Q: The target is a phenol hydroxylase from Hyphomicrobiales, possibly just one domain of it. Its sequence is: MHHANYPHQFDKEQPSHAFSIPREGELAKLFQQAFPEGYFDETHKEWRIDWDHTQFPDQGQRIEAFATAHDLEVLHRY

A: The site spans helices, strands and loops, mixing aromatic, aliphatic and charged side chains. Every structure and binding verdict here comes from computation, with nothing measured.

Q: The starting binder is an antibody Fv: VH: QVQLQQSGPELVRPGVSVKISCKGSGYSFTNSQIHWVKQSHAESLEWIGVIYTRRRETNYNQKFKDKATMTVDISSSTAYLELARLTSEDSAIYYCARSSSYLFSMDYWGQGTLVTVSS VL: DIVMTQTPKFLLVSAGDKVTITCKASQSTRSAVTWYQQKPGQSPKLLIYYANYRAAGVPDRFTGSGYGTDFTFTISTVQAEDLAVYFCQQVGTEQPTFGGGTKVEIK

Backbone model:
């Protein structure tokens, strides 16, 4: 038995950031390049980055740079 | 020079409503979120809620969902908090604060608005 | 909701002393804890985010640490200007919650 591959991406135990970007397209490709640790949340139709400053100490800078470069609102997901 | 400028103090009777304003400047208003926080006394901060200014999505503290209404006017870069059916328990300083683009934390705060409910 | 238990409630210290404030979360917040300073008559000011990052312009004497449920905020050598109420806040859930605050006075 199998279903669509959508992990539980907004886990209450792990805060995250998200951008409202379509799953496909140039901006989605740029997101994946900037955030190899990111993933697409099929429920909210958003690209999500789970916060982990231990493994990714530069993550905050990358999030801010990406938001600024593309004039995007950063969403907070829990 | 991010700045959040709040409306002045309110002295009101029980049972009325008040609407507090918070004007943001020095940053892109629609790229940040606005939080509201109640301070009943020096050692008591309570989170009221957050509004995502571009999409107007709100998330309220359950305690305040029947008391507070958050709105925004994007054209004037202003957020609002309306408090309904005031009682003496609503007397407090109310702050607006923004969260930065990558923080869950409130990095800039308004000066606060004192609301006093007197009988 | 996650309860943030902040201790102590009050500290009276001398300039140059080390100040240690703790917050214990009722559930894991991983590293999503923030520390604020509120000086008399002022708005809260962000000092520490994500447990141990200093906000811009915050002096090195302010540090934070912790992961999961136990968080510590330290002022290594307190100065007269550090007289304030300090608050922790968890931001790891949809319902952020503050600790009860710690008033720091300098004798």
């Amino acid at each position: 038995m199998h279903h669509a591959n959508y992990p539980h991406q907004f886990d209450k135990e792990q805060p995250s950031h998200a951008f409202s970007i379509p799953r496909e397209g140039e901006l989605a490709k740029l997101f994946q390049q900037a955030f190899p640790e990111g993933y697409f949340d099929e429920t909210h139709k958003e690209w999500r980055i789970d916060w982990d400053h231990t493994q990714f100490p530069d993550q905050g800078q990358r999030i801010e740079a990406f938001a600024t470069a593309h004039d995007l609102e950063v969403l907070h997901r829990y | 020079q991010v700045q959040l400028q709040q409306s002045g103090p309110e002295l009101v009777r029980p049972g009325v409503s008040v609407k507090i304003s918070c004007k943001g400047s020095g940053y892109s208003f629609t790229n940040s979120q606005i939080h509201w926080v109640k301070q009943s006394h020096a050692e008591s901060l309570e989170w009221i809620g957050v509004i995502y200014t571009r999409r107007r999505e709100t998330n309220y503290n359950q305690k305040f969902k029947d008391k507070a209404t958050m709105t925004v006017d994007i054209s004037s870069s202003t957020a609002y908090l309306e408090l309904a059916r005031l009682t003496s328990e609503d007397s407090a300083i109310y702050y607006c604060a923004r969260s930065s683009s990558y923080l869950f934390s409130m990095d800039y705060w308004g000066q606060g608005t004192l609301v006093t409910v007197s009988s | 909701d996650i309860v943030m238990t902040q201790t102590p409630k009050f500290l009276l210290v001398s300039a140059g002393d080390k100040v240690t404030i703790t917050c214990k979360a009722s559930q894991s917040t991983r590293s999503a804890v923030t520390w604020y300073q509120q000086k008399p008559g002022q708005s809260p000011k962000l000092l520490i985010y994500y447990a141990n990052y200093r906000a811009a312009g915050v002096p090195d004497r302010f540090t934070g640490s912790g992961y999961g449920t136990d968080f510590t905020f330290t002022i290594s050598t307190v100065q007269a200007e550090d007289l304030a109420v300090y608050f922790c806040q968890q931001v790891g859930t949809e319902q952020p919650t503050f600790g009860g605050g710690t008033k720091v006075e300098i004798k």

A: Its position on the target cannot be modelled with confidence. Numbering runs sequentially along each chain. Binder residues are marked VH or VL, and the rest are the target's. Each mutant is compared with the template, the best design so far.

Q: What does VL P96K do?

A: It is predicted to boost binding, and the mutant becomes the template. VL Lys96, in CDR-L3, hydrogen bonds to the target's Tyr78. Proline has no donor to offer, so this bond may help settle the complex, though the uncertain starting pose prevents a direct comparison.

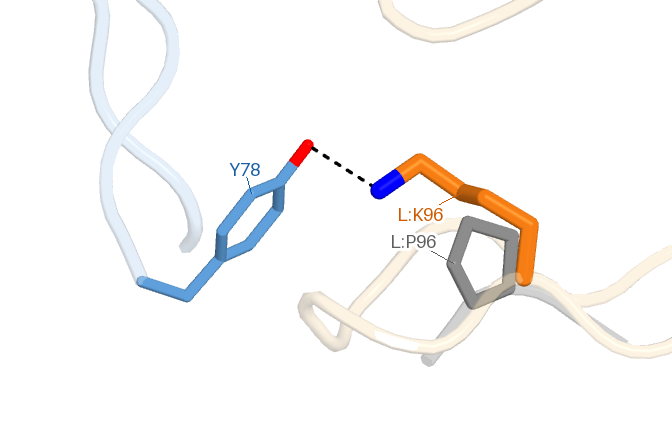
VL P96K beside Tyr78, with the old side chain gray, the new one orange and target residues blue. Dashes in these pictures mark polar contacts in a single prediction; the text counts only contacts that most of the models share.

Q: And VH Y102W, in CDR-H3?

A: Predicted affinity is about the same, so the template stays. Both residues make a backbone hydrogen bond to His17 and lie against Gly60 and Ile63. The larger tryptophan also reaches Trp51, without evident benefit.

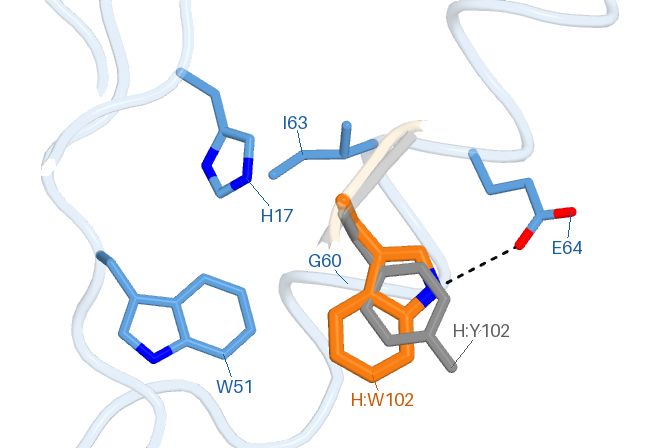
VH Y102W with the target's His17, Trp51, Gly60, Ile63 and Glu64.

Q: What about VH F104N, in the same loop?

A: It is predicted to be very harmful and is dropped. VH Phe104 nestles among Pro15, Ser16, His17, Trp51, His76 and Tyr78, whereas the mutant cannot be placed reliably. A small polar amide probably cannot fill this ring-lined pocket.

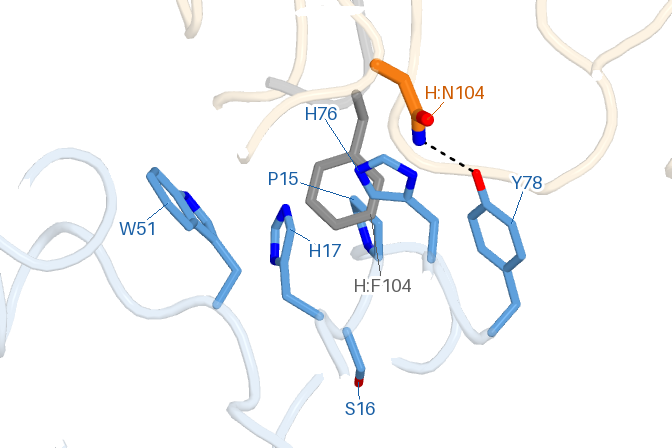
VH F104N with the target's Pro15, Ser16, His17, Trp51, His76 and Tyr78.

Q: How does VH Y52M+R55K fare?

A: This is a poorer predicted binder, and neither CDR-H2 mutation is kept. In the template, VH Tyr52 rests on Glu73 and Leu75 and hydrogen bonds to the His76 backbone. VH Arg55 touches Leu75 and makes a backbone hydrogen bond to Glu73, though it lies near the like-charged Arg77. The mutant's pose is uncertain, and neither mutation can be singled out.

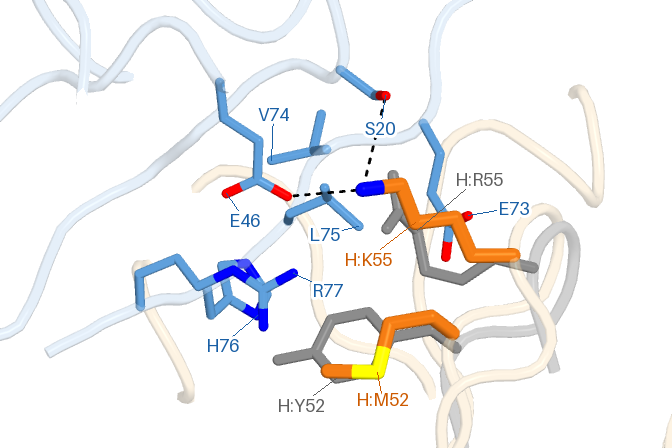
VH Y52M+R55K with target residues including Glu73, Leu75, His76 and Arg77.

Q: What happens with VH S101H?

A: Predicted binding holds level, and the template stands. Serine at this CDR-H3 position touches Val74. Histidine keeps that contact, reaches Glu64 and adds a backbone hydrogen bond to His17, so extra contacts do not guarantee a gain.

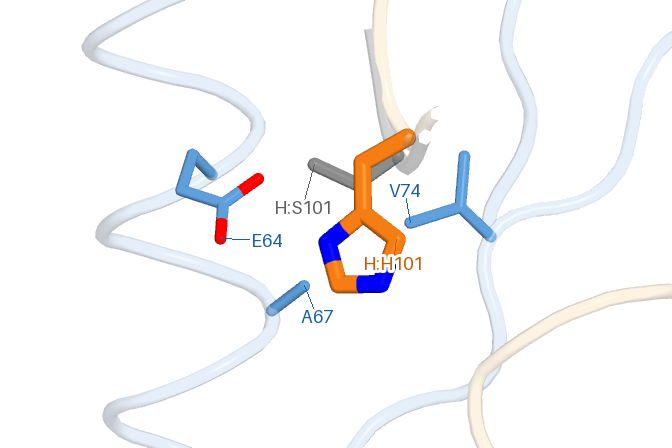
VH S101H with the target's Glu64, Ala67 and Val74.

Q: And VH Q33F with VL E94W?

A: The pair is predicted to destabilize the complex and is discarded. VH Gln33, in CDR-H1, hydrogen bonds to the Val74 backbone, and VL Glu94, in CDR-L3, leans on Tyr78. No dependable pose emerges for the mutant. Phenylalanine cannot make glutamine's bond, and either ring might crowd the interface, but the causes cannot be separated.

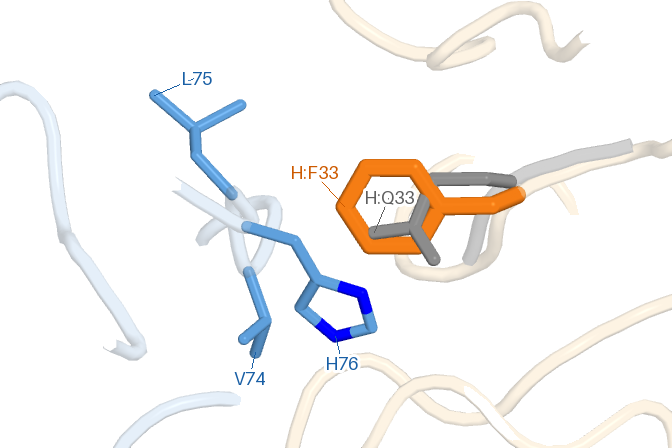
VH Q33F, laid onto the template's pose, with the target's Val74, Leu75 and His76.

Q: What does VH N31R do in CDR-H1?

A: Predicted affinity is much higher, making this the new template. Asparagine touches Leu72 and Glu73 and hydrogen bonds to the Leu72 backbone. Arginine gives up that bond but extends to Ala67 and Asp71, forming a salt bridge with Asp71. Its length and charge seem to suit this acidic loop, outweighing lost contacts from VH Thr53 to Glu73 and VL Arg30 to Asp11.

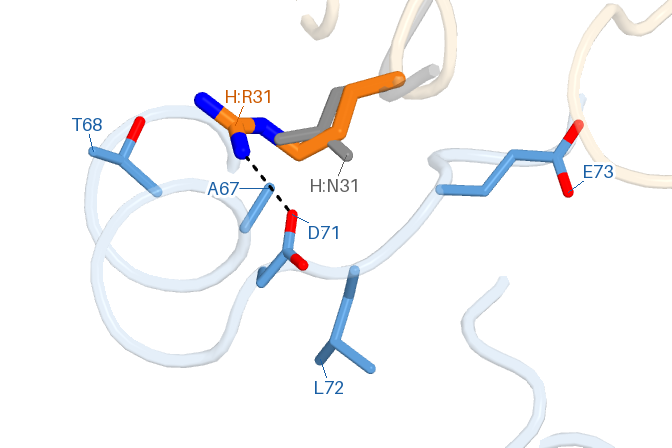
VH N31R with the target's Ala67, Thr68, Asp71, Leu72 and Glu73.

Q: What about VH Y52P?

A: It is predicted to diminish binding sharply and is rejected. Proline only grazes Glu73 and Leu75 and loses tyrosine's bond to the His76 backbone. Nearby, VH Arg55 trades its Glu73 salt bridge for contact with Ser20, and VH Thr53 regains its bond to Glu73. Proline's constrained backbone may be distorting CDR-H2.

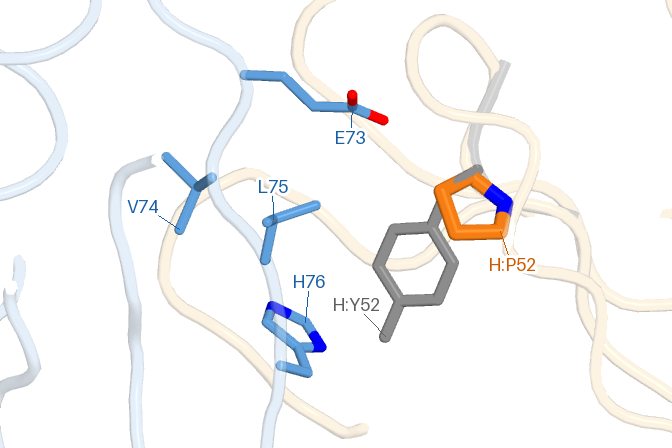
VH Y52P with the target's Glu73, Val74, Leu75 and His76.

Q: And VH Y52L?

A: Leucine is predicted to be harmless, though the template keeps tyrosine. It too skims Glu73 and Leu75 and lacks the His76 bond, so those losses alone hardly explain proline's result. Elsewhere, VH Glu57 loses its salt bridge with Arg77, while new hydrogen bonds from VH Ser101 to Glu64 and VH Tyr102 to Trp51 may compensate.

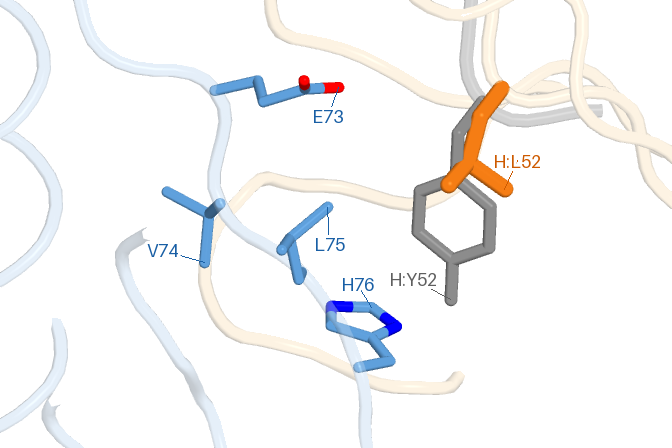
VH Y52L with the target's Glu73, Val74, Leu75 and His76.

Q: How does VL Y53F+G92F compare?

A: It is a better predicted binder, and both mutations enter the template. In CDR-L2, VL Phe53 stays against His53 of the target but loses tyrosine's hydrogen bond. In CDR-L3, glycine scarcely reaches Pro15 and Tyr78, whereas VL Phe92 covers Glu13, Gln14 and Pro15. VH Ser101 also gains bonds to His17 and Glu64. Burying more loop surface is a plausible cause, but neither mutation is tested alone.

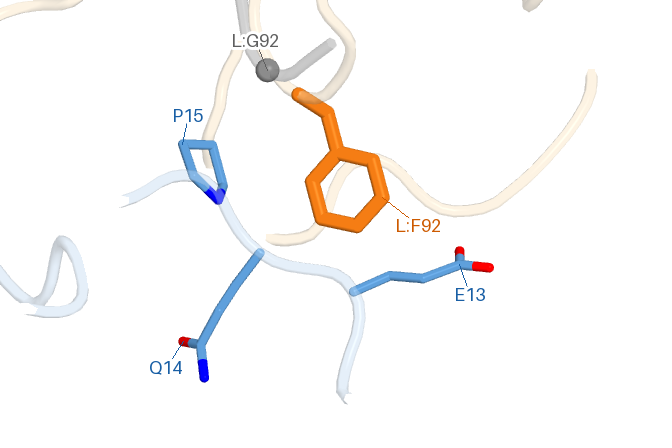
VL G92F with the target's Glu13, Gln14 and Pro15.

Q: What does VH Y102W do on this template?

A: Predicted affinity again changes little, so tyrosine stays. Here VH Tyr102 touches His17, Trp51, His53, Gln59, Gly60 and Ile63, with hydrogen bonds to Trp51 and His53. Tryptophan retains only the backbone bond to His17 and contact with His53, Gly60 and Ile63. The contacts do not explain why these losses cost so little.

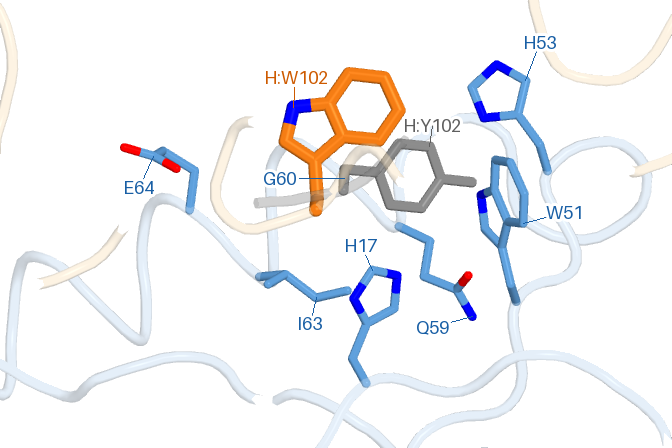
VH Y102W with the target's His17, Trp51, His53, Gln59, Gly60, Ile63 and Glu64.

Q: And VH R31N together with VL F92G?

A: Predicted affinity is lower, and the template is retained. VH Asn31 loses the Asp71 salt bridge and a backbone-to-backbone bond with Val74, while VL Gly92 gives up the ring's cover of Glu13, Gln14 and Pro15. This fits the earlier gains without showing each position's share.

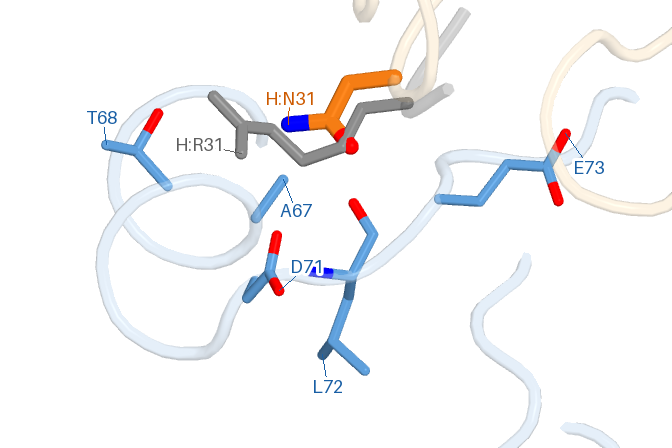
VH R31N with the target's Ala67, Thr68, Asp71, Leu72 and Glu73.

Q: What about VL F92W?

A: The swap is predicted to be neutral and is not adopted. Tryptophan still lies on Gln14 and Pro15 but leaves Glu13. Either ring seems able to cover this loop.

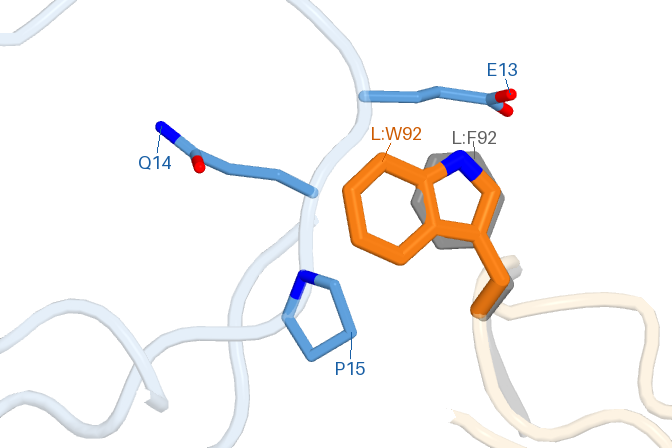
VL F92W with the target's Glu13, Gln14 and Pro15.

Q: What comes of VL R30D, in CDR-L1?

A: It leaves predicted binding essentially unchanged, so arginine remains. VL Arg30 sits against the like-charged Lys12 but hydrogen bonds to Gln14. Aspartate forms a salt bridge with Lys12 and gives up that bond, while VL Ala32 meets Trp51. The gains and losses may cancel.

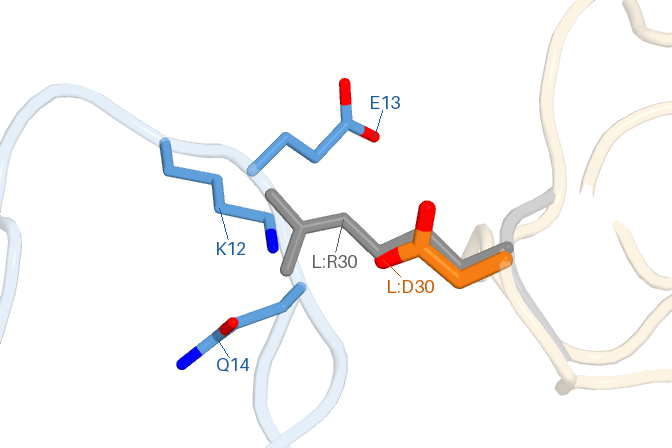
VL R30D with the target's Lys12, Glu13 and Gln14.

Q: And VL R30D+Y49L?

A: This mutant is a far poorer predicted binder and is set aside. The framework residue VL Tyr49 rests against the target's His53, while leucine makes no lasting contact. VL Asp30 now touches Trp51 instead of Lys12, VL Tyr50 leaves Asp52, and VH Phe104 leaves Tyr78. Since VL R30D alone is tolerated, suspicion falls on Y49L or the combination.

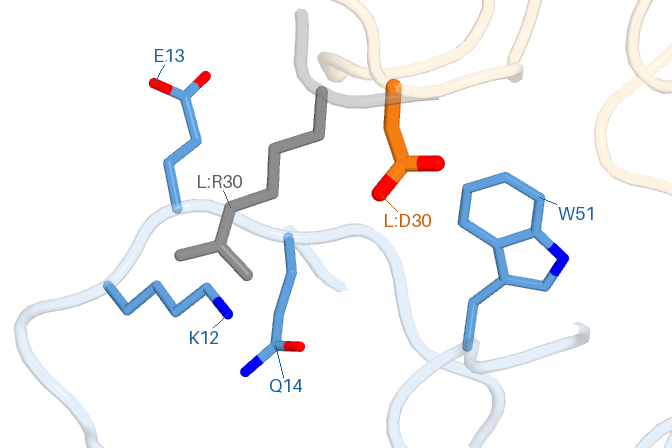
VL R30D with the target's Lys12, Glu13, Gln14 and Trp51.

Q: How does VH Y52N fare?

A: Predicted affinity is similar, and the template does not change. Asparagine replaces tyrosine's contacts at Leu75 and His76 with a hydrogen bond to Glu73. VH Arg31 shifts, bonding to Thr68 and letting go of Ala67, Glu73 and Val74. Like leucine, asparagine suggests that this position needs no aromatic ring.

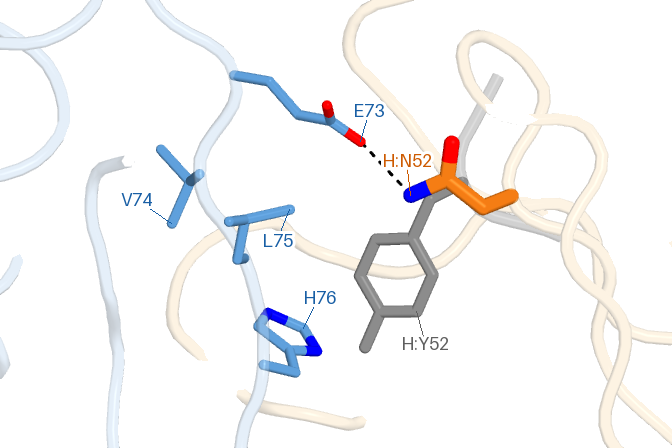
VH Y52N with the target's Glu73, Val74, Leu75 and His76.

Q: What about VH S101M with VL Y49L?

A: Together they are predicted to destabilize the complex greatly, and neither is kept. VH Met101 touches Glu64 and keeps a backbone bond to His76, but loses serine's bonds to Glu64 and His17 and its contact with Val74. VL Leu49 again misses His53, and VH Tyr102 loses its backbone bond to His17. The shared VL Y49L looks suspect, although methionine may contribute.

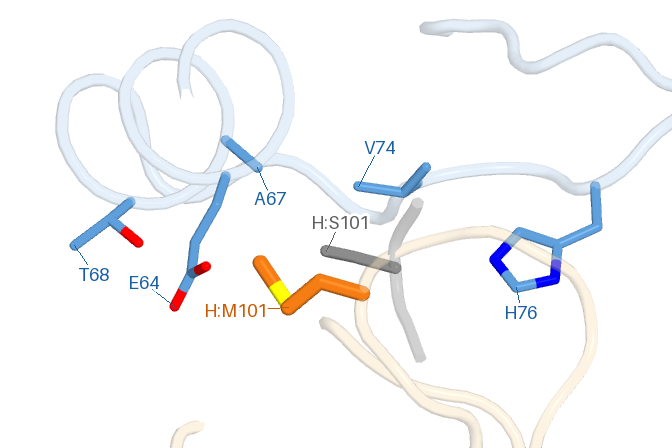
VH S101M with the target's Glu64, Ala67, Thr68, Val74 and His76.

Q: And VH S99T with VL T93E?

A: The pair is predicted to be harmless but no help, so the template stands. In CDR-H3, threonine's extra methyl brings closer contact with His76 than serine manages. In CDR-L3, threonine and glutamate both just brush Tyr78.

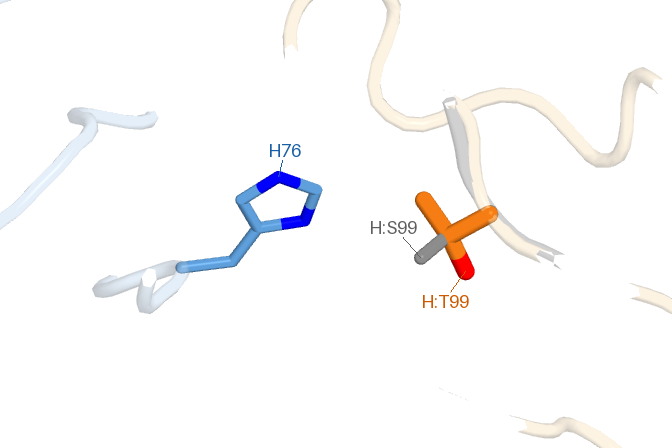
VH S99T with the target's His76.

Q: Which design is best overall?

A: The template carrying VH N31R and VL Y53F+G92F+P96K, a far better predicted binder than the start, with a confidently modelled interface: VH: QVQLQQSGPELVRPGVSVKISCKGSGYSFTRSQIHWVKQSHAESLEWIGVIYTRRRETNYNQKFKDKATMTVDISSSTAYLELARLTSEDSAIYYCARSSSYLFSMDYWGQGTLVTVSS VL: DIVMTQTPKFLLVSAGDKVTITCKASQSTRSAVTWYQQKPGQSPKLLIYYANFRAAGVPDRFTGSGYGTDFTFTISTVQAEDLAVYFCQQVFTEQKTFGGGTKVEIK

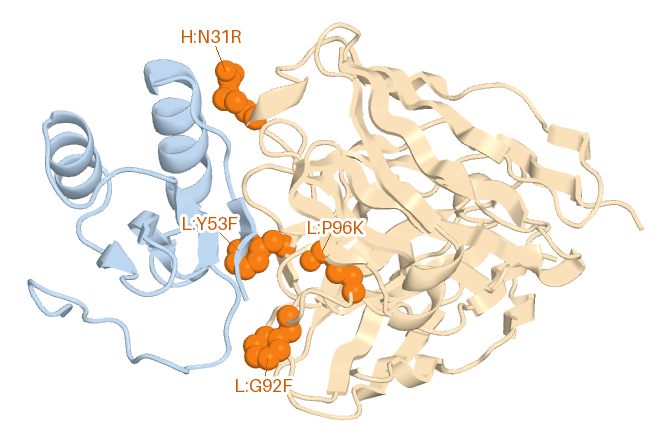
The whole final complex, with the target pale blue, the binder pale orange and side chains that differ from the start as orange spheres.

Q: What does this target want from a binder?

A: The predictions favor an aromatic ring at VH 104 in the pocket around Trp51, His76 and Tyr78, a long positive side chain at VH 31 reaching Asp71, and a donor such as lysine at VL 96 for Tyr78. With less direct evidence, they favor a ring at VL 92 over Gln14 and Pro15, and tyrosine at VL 49 against His53, alongside VL Phe53. Tyrosine or tryptophan serves at VH 102, while VH 52, VH 101 and VL 30 allow some variety.

They disfavor a small polar residue at VH 104, proline at VH 52 and probably leucine at VL 49. VH Y52M+R55K and VH Q33F with VL E94W are also best avoided, although each is judged only as a pair.